User: The target is the nucleoid-associated protein H7X95_02860 from Myxococcia.

Target sequence: MEDPGDSRSLRDLVQTAQRIQSEVARIKDELSSKTAEGESGGGLVRCVVSGTGEVLEVCIDPTFPTFGPLENTANRKMLEDLIVGAVNVALARAQELAKQEISQVTGGLPMPPGMFGA

Starting nanobody, numbered sequentially along its chain: QVQLVESGGGLVQPGGSLRLSCAASGFGFRMLLAGWYRQAPGKQRELVARFNSGGNTGYADSVKGRFTISGDNAKNTVYLQMNSLKPEDTAVYYCNAFMKNLLIPGDYYDYWGQGTQVTVSS

Advisor: All structures and binding effects here are predictions rather than measurements, and they may be mistaken.

User: What does R50F do in the nanobody's CDR2?

Advisor: It is predicted to be neutral, so the starting design remains the baseline. Arg50 lies against the target's Leu44 and Phe67 and hydrogen-bonds to Thr63. Phenylalanine keeps Phe67 and picks up Thr66, but gives up Leu44 and the hydrogen bond. The new ring contact may roughly offset those losses.

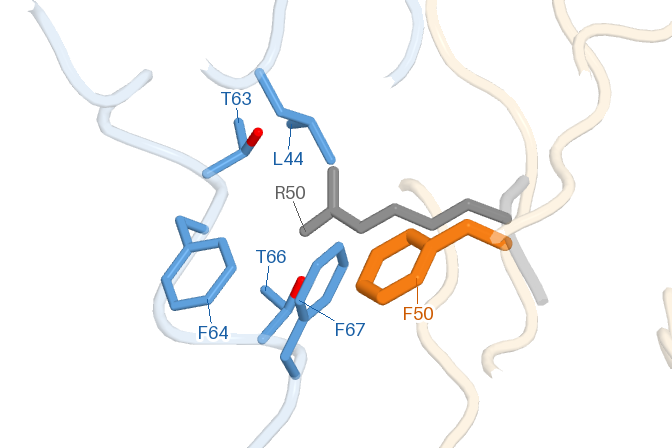
R50F near the target's Leu44, Thr63, Thr66 and Phe67, with the old side chain gray, the new one orange and target residues blue. Dashes in these pictures mark polar contacts in a single prediction; the text follows the consensus of the predictions, so the two can differ.

User: And F98W, in CDR3?

Advisor: The mutation is predicted to be tolerated, with no real gain, and is not kept. Both rings touch the target's Ser40, Asp81 and Leu82, while tryptophan trades Gly85 for Gly41. The binder's Leu33 and Asn56 find new contacts, but Tyr37 and Asp110 each lose a hydrogen bond to the target's backbone. The larger ring seems to fit at the price of disturbing its neighbors.

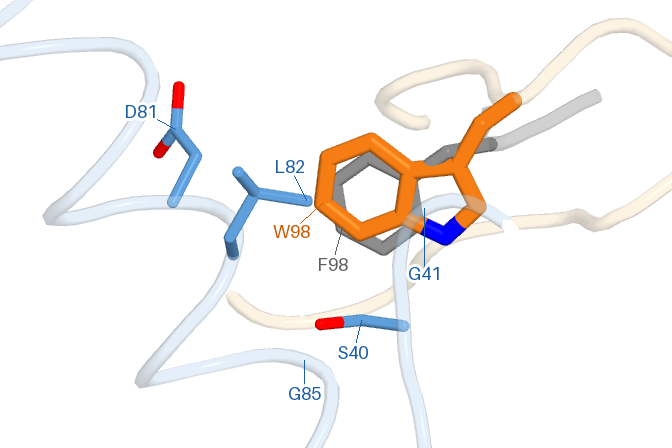
F98W with the target's Ser40, Gly41, Asp81, Leu82 and Gly85.

User: Back in CDR2, how does T57L fare?

Advisor: The modelled interface improves, and this becomes the baseline. Thr57 only grazes the target's Thr66, and leucine grazes Phe67 instead. Elsewhere, the binder's Asn56 gains contact with Phe67 and Leu33 with Gly41, although Phe98 leaves Gly85, Asp110 loses its bond to Gly42, and Lys100 nears the target's like-charged Lys77. Leucine's own contact is so light that the benefit may be indirect.

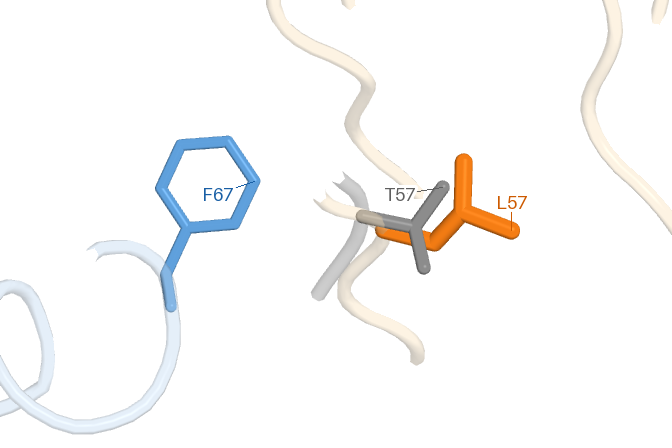
T57L beside the target's Phe67.

User: What about L32I in CDR1 together with D110Y in CDR3?

Advisor: The pair is predicted to be severely damaging, and no reliable binding arrangement emerges. In the baseline, Leu32 rests against the target's Asp81, while Asp110 touches Ser40 and hydrogen-bonds to the backbone of Gly41. Isoleucine branches closer to the main chain, and tyrosine replaces a small carboxylate with a bulky ring. This round cannot separate their effects.

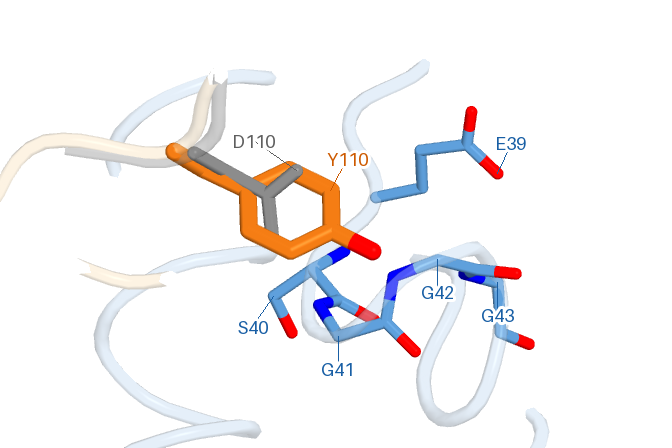
D110Y laid onto the baseline pose, near the target's Ser40, Gly41 and Gly42.

User: Suppose we combine L57K, F98M and D110S.

Advisor: The modelled interface deteriorates sharply, leaving the nanobody's placement uncertain. Lysine brings a charge near the target's Phe67, methionine removes the ring that meets Ser40, Asp81 and Leu82, and serine may be too short to bond with Gly41. Any of these could contribute.

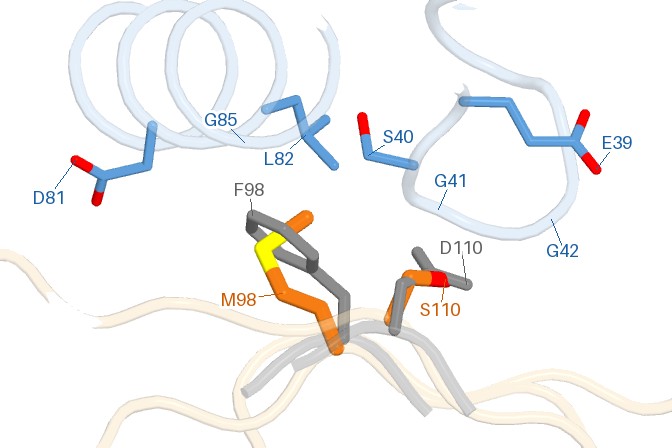
F98M and D110S overlaid on the baseline pose, with the target's Ser40, Gly41, Asp81 and Leu82.

User: What happens with L32R, N96D and D110N?

Advisor: Together they are predicted to be strongly deleterious, with no dependable model of the complex. The binder's Asn96 and Asp110, both in CDR3, normally hydrogen-bond to the backbone of the target's Gly42 and Gly41. Swapping amide and carboxylate preserves size but changes which groups can donate or accept a bond. Arg32 could in principle pair with the target's Asp81, but nothing here shows that it does.

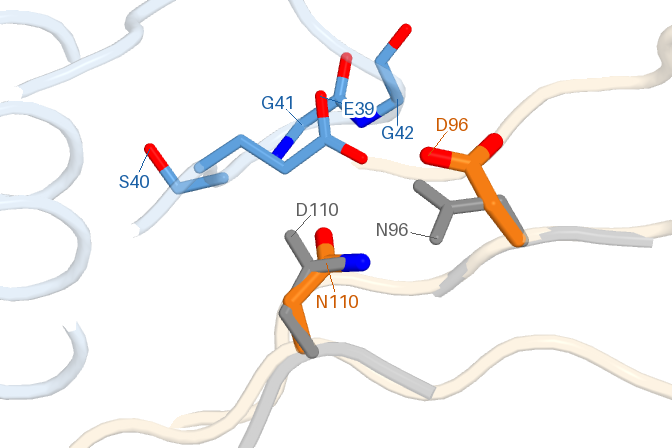
N96D and D110N placed on the baseline pose, beside the target's Gly41 and Gly42.

User: And D110Y by itself?

Advisor: Even alone, it is predicted to be severely damaging, and the nanobody has no convincing position on the target. This mutation is therefore enough to account for the fourth round, without clearing L32I. Glycine leaves its backbone accessible, and a compact aspartate probably suits the target's Gly41 in a way that a long aromatic side chain cannot.

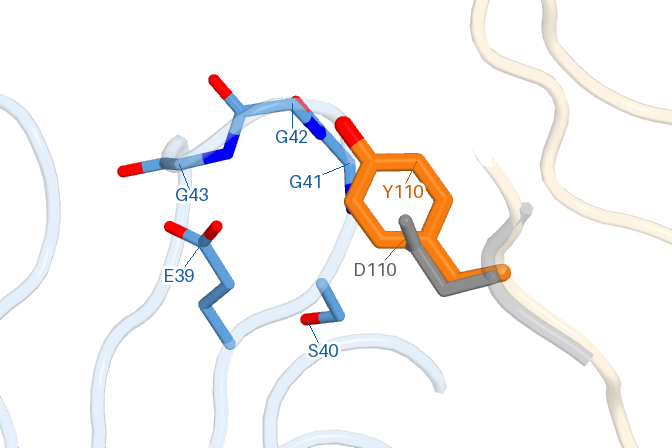
D110Y superimposed on the baseline pose, along the target's Glu39 to Gly43.

User: How about two CDR3 mutations, F98Y and Y108K?

Advisor: The modelled interface deteriorates greatly, to the point that the new contacts cannot be trusted. The baseline's Tyr108 hydrogen-bonds to the target's Asp81 and covers Val84 and Gly85 on the same helix. Lysine complements the charge of Asp81 but lacks that flat surface, while Tyr98 adds a hydroxyl that may be awkward near the target's Leu82. Neither can be singled out.

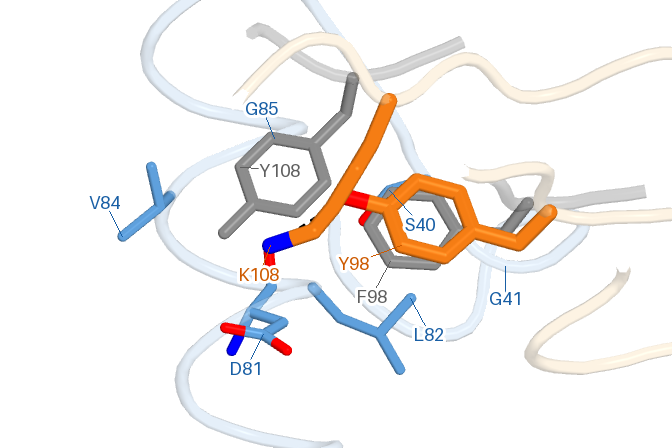
F98Y and Y108K with the target's Ser40, Asp81, Leu82, Val84 and Gly85.

User: What does L33Y do in CDR1?

Advisor: It is predicted to be deleterious. Leu33 touches the target's Gly41, Phe67 and Leu82, whereas tyrosine leaves Phe67 and reaches Leu44 and Met78. The nanobody shifts, so that its Leu47 meets Phe67 and Arg50 bonds to the backbone of Phe64, while Leu32, Arg50 and Asn52 lose earlier contacts. The ring may be too large for this hydrophobic site without moving the whole binder.

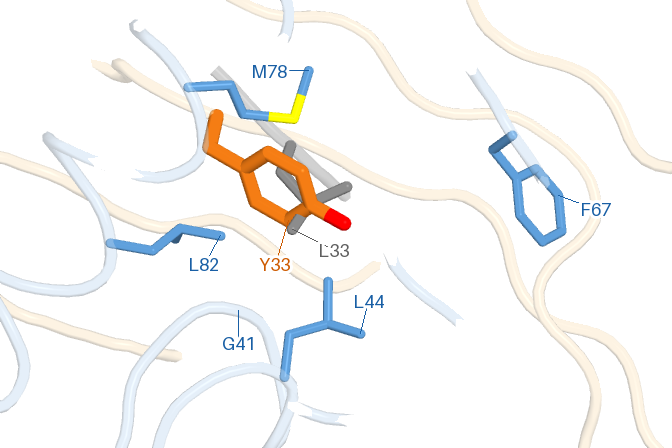
L33Y among the target's Gly41, Leu44, Phe67, Met78 and Leu82.

User: And Y108W?

Advisor: This mutation is predicted to be damaging. Tryptophan still lies against the target's Asp81 and Val84, but loses the hydrogen bond to Asp81 and the contact with Gly85. The binder's Lys100 is no longer close to the target's Lys77, yet that does not compensate. Tyrosine's shape and hydroxyl seem to matter more than ring area.

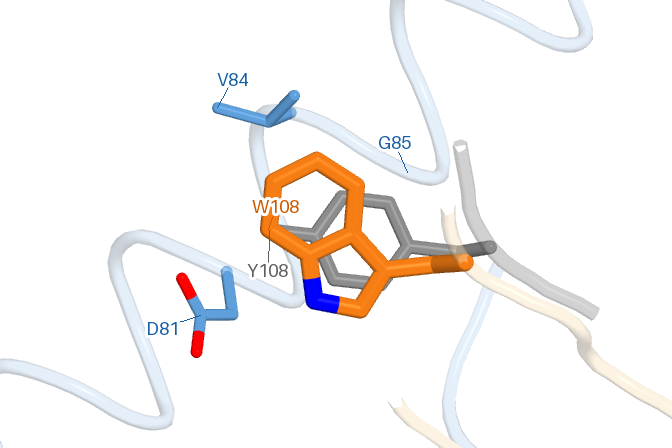
Y108W beside the target's Asp81, Val84 and Gly85.

User: What comes of R50K, Y108Q and D110G together?

Advisor: They are predicted to be highly deleterious, and the binding mode becomes unresolved. Lysine keeps the charge of Arg50 but not its flat tip, in a position beside the target's Leu44 and Phe67. Glutamine removes the ring over Val84 and Gly85, and glycine removes the side chain at Gly41. With several sites altered, the cause is ambiguous.

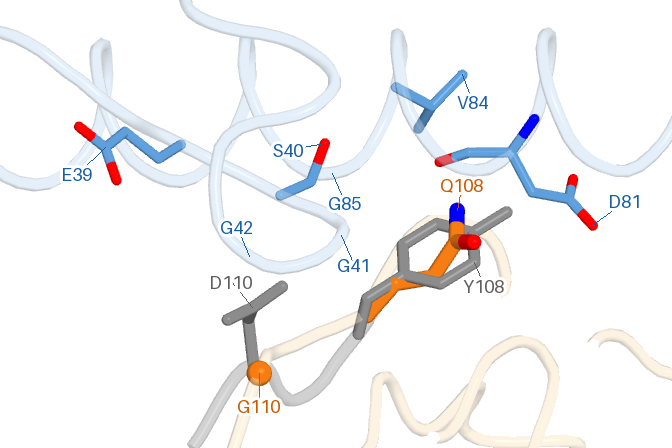
Y108Q and D110G with the target's Ser40, Gly41, Asp81, Val84 and Gly85.

User: What about N52R and L57V in CDR2, plus D110A?

Advisor: The modelled interface deteriorates badly, with no trustworthy placement. The binder's Asn52 sits against the target's Phe67 and Met78, where a long, charged arginine may fit poorly. Valine shortens a residue that only skims Phe67. Alanine has no side-chain group to bond with Gly41, so the loss need not come from CDR2 at all.

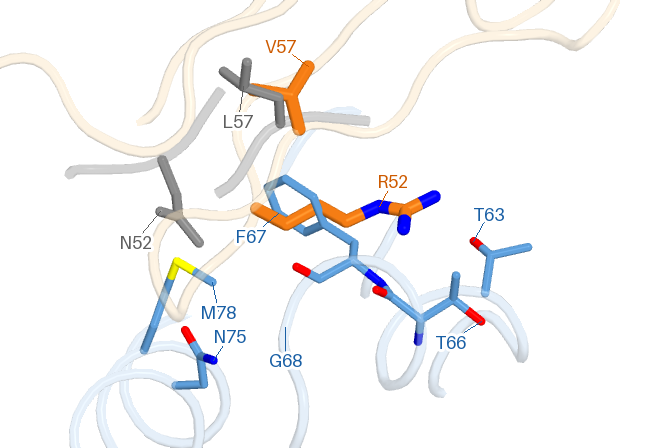
N52R and L57V laid onto the baseline pose, near the target's Phe67, Asn75 and Met78.

User: And G58A with D110G?

Advisor: This pair is predicted to be very damaging, and no credible complex forms in the model. Gly58, in CDR2, just brushes the target's Phe67, and alanine adds a methyl group there while restricting the backbone. Gly110 cannot reproduce aspartate's side-chain contacts at the target's Ser40 and Gly41. Either or both could be responsible.

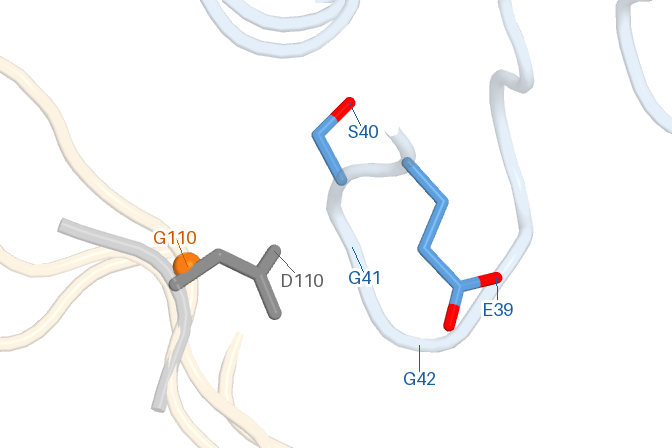
D110G overlaid on the baseline pose, with the target's Glu39 to Gly42.

User: How do L57V and F98N fare?

Advisor: They are predicted to be strongly deleterious, leaving the binding geometry undetermined. Asparagine puts a small polar group where Phe98 spans the target's Ser40, Asp81 and Leu82. That looks a likelier cause than trimming the binder's peripheral Leu57, although neither mutation is tested alone.

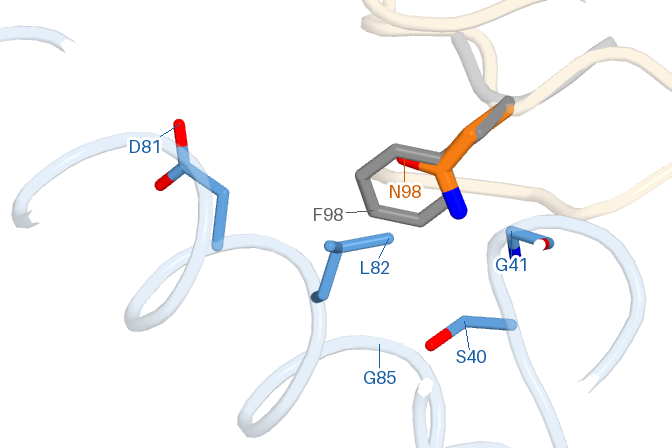
F98N placed on the baseline pose, among the target's Ser40, Asp81 and Leu82.

User: What about G54A and L57Y, both in CDR2?

Advisor: The combination is predicted to be advantageous and becomes the baseline. Gly54 has no consistent contact, while alanine lightly touches the target's Ala74 and Asn75. Tyr57 skims Phe67, as leucine did. The binder's Leu32 also gains Met78, and Lys100 is no longer near the target's Lys77. A snugger edge and less charge repulsion may help, but the credit belongs to the pair.

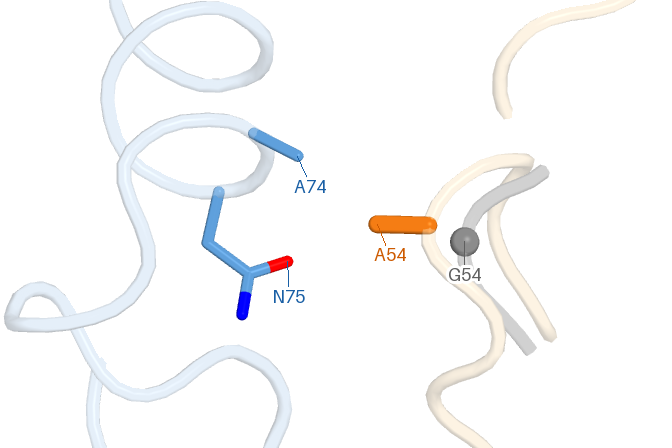
G54A next to the target's Ala74 and Asn75.

User: And N52S in CDR2, with K100V and L103G in CDR3?

Advisor: The modelled interface improves, so all three are carried into the baseline. Asn52 touches the target's Phe67 and Met78 and by now hydrogen-bonds to Asn75, whereas serine keeps only Phe67. Binder positions 100 and 103 make no lasting contact before or after. The contacts do not explain the gain, though removing a positive charge or changing the loop's flexibility might play a part.

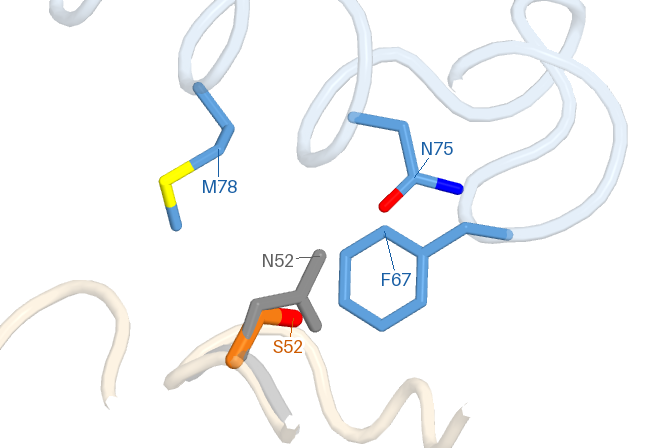
N52S with the target's Phe67, Asn75 and Met78.

User: What do L32I and L33F do together in CDR1?

Advisor: They are predicted to be severely damaging. Position 32 moves from the target's Met78 to Asp81. Phe33 keeps Gly41 but exchanges Phe67 and Leu82 for Leu44 and Met78. The nanobody shifts, pulling Ser52 off the target's Phe67 and Ala54 off Ala74, even as Phe98 regains Gly85 and Asp110 bonds to Gly42 again. The resemblance to L33Y suggests that a ring at 33 displaces the binder, though isoleucine may contribute.

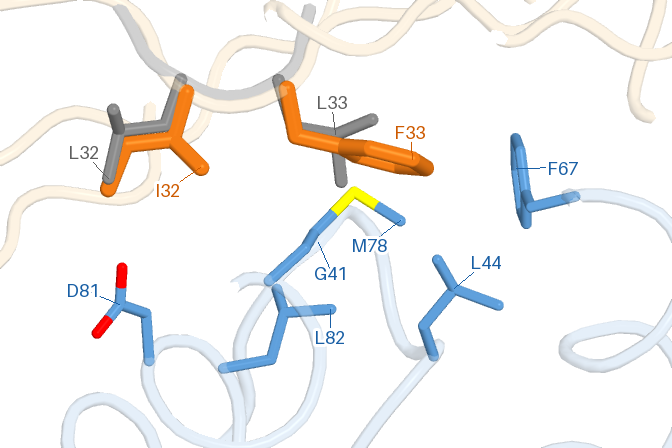
L32I and L33F among the target's Leu44, Phe67, Met78, Asp81 and Leu82.

User: Suppose we make L32Y, F98L and Y108H.

Advisor: The modelled interface deteriorates drastically, and the nanobody cannot be positioned with any certainty. Tyrosine adds bulk where Leu32 meets the target's Met78, leucine removes the ring beside Leu82, and histidine may not reach Asp81 as Tyr108 does. These are possible causes that the round cannot tell apart.

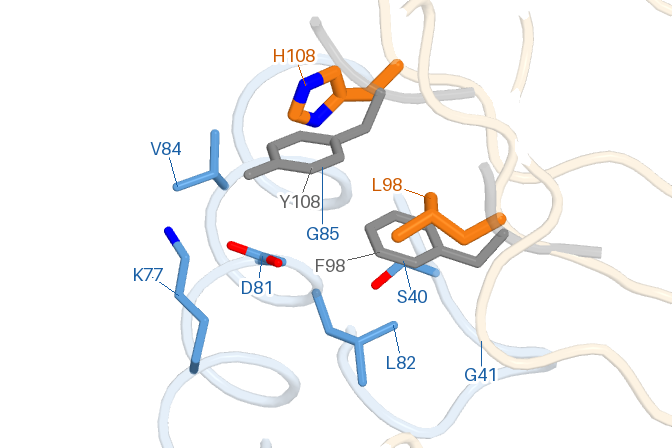
F98L and Y108H superimposed on the baseline pose, with the target's Asp81, Leu82, Val84 and Gly85.

User: What does G58I do?

Advisor: It is predicted to be highly deleterious. Where glycine scarcely reaches the target's Phe67, isoleucine presses against both Thr66 and Phe67, and the binder's Asn56 gains a hydrogen bond to the Phe67 backbone. Those added contacts do not explain the loss. A branched side chain may strain the binder where glycine fits easily.

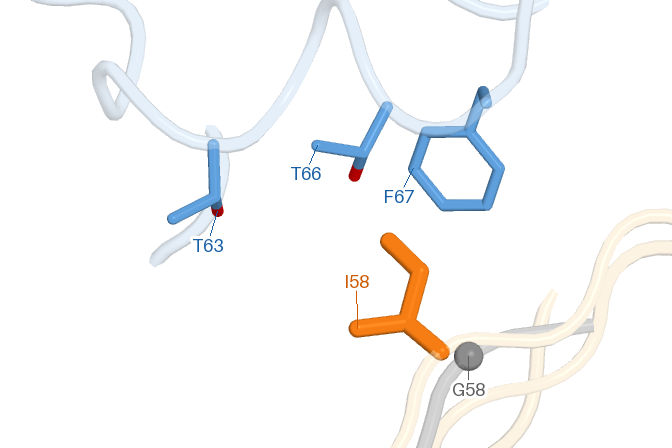
G58I beside the target's Thr63, Thr66 and Phe67.

User: Which design comes out best, and what does this target want from a binder?

Advisor: The best is the baseline from round sixteen, carrying N52S, G54A, T57Y, K100V and L103G. Its interface is confidently modelled and predicted to be far better than the starting one.

Final sequence: QVQLVESGGGLVQPGGSLRLSCAASGFGFRMLLAGWYRQAPGKQRELVARFSSAGNYGYADSVKGRFTISGDNAKNTVYLQMNSLKPEDTAVYYCNAFMVNLGIPGDYYDYWGQGTQVTVSS

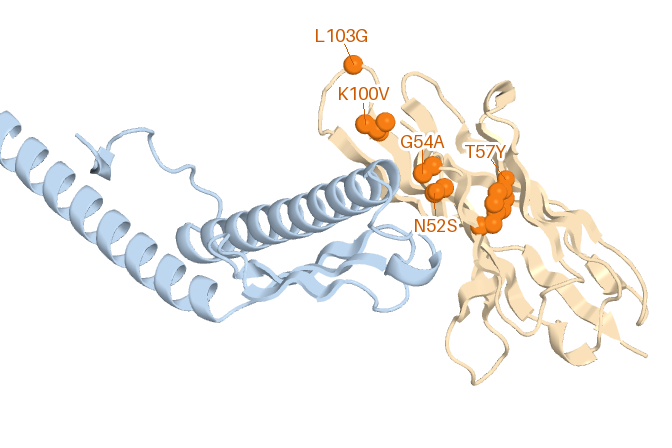
The final complex, with the target pale blue, the binder pale orange and side chains that differ from the start as orange spheres.

The predictions favor compact polar groups against the target's Gly41 and Gly42, whose backbone hydrogen-bonds to the binder's Asp110, Asn96 and framework Tyr37, with Trp112 alongside. Every variant that replaces Asp110 fares far worse, although only tyrosine is tested alone.

Along the target's helix from Asp81 to Gly85, they favor aromatic residues: phenylalanine at binder position 98, with tryptophan tolerated, and tyrosine at 108, supplying both a ring and a bond to Asp81. Near the target's Met78, Phe67 and Leu82, they favor keeping the leucines at 32 and 33.

The room for change lies mainly around the target's Phe67 and Ala74. Binder position 50 accepts arginine or phenylalanine, and 57 does better with leucine than threonine. Tyr57, the small Ser52 and Ala54, and Val100 and Gly103 in CDR3 are supported only in combination. The predictions argue against rings at 33, tryptophan at 108, a bulky branched residue at 58 and giving up the aspartate at 110.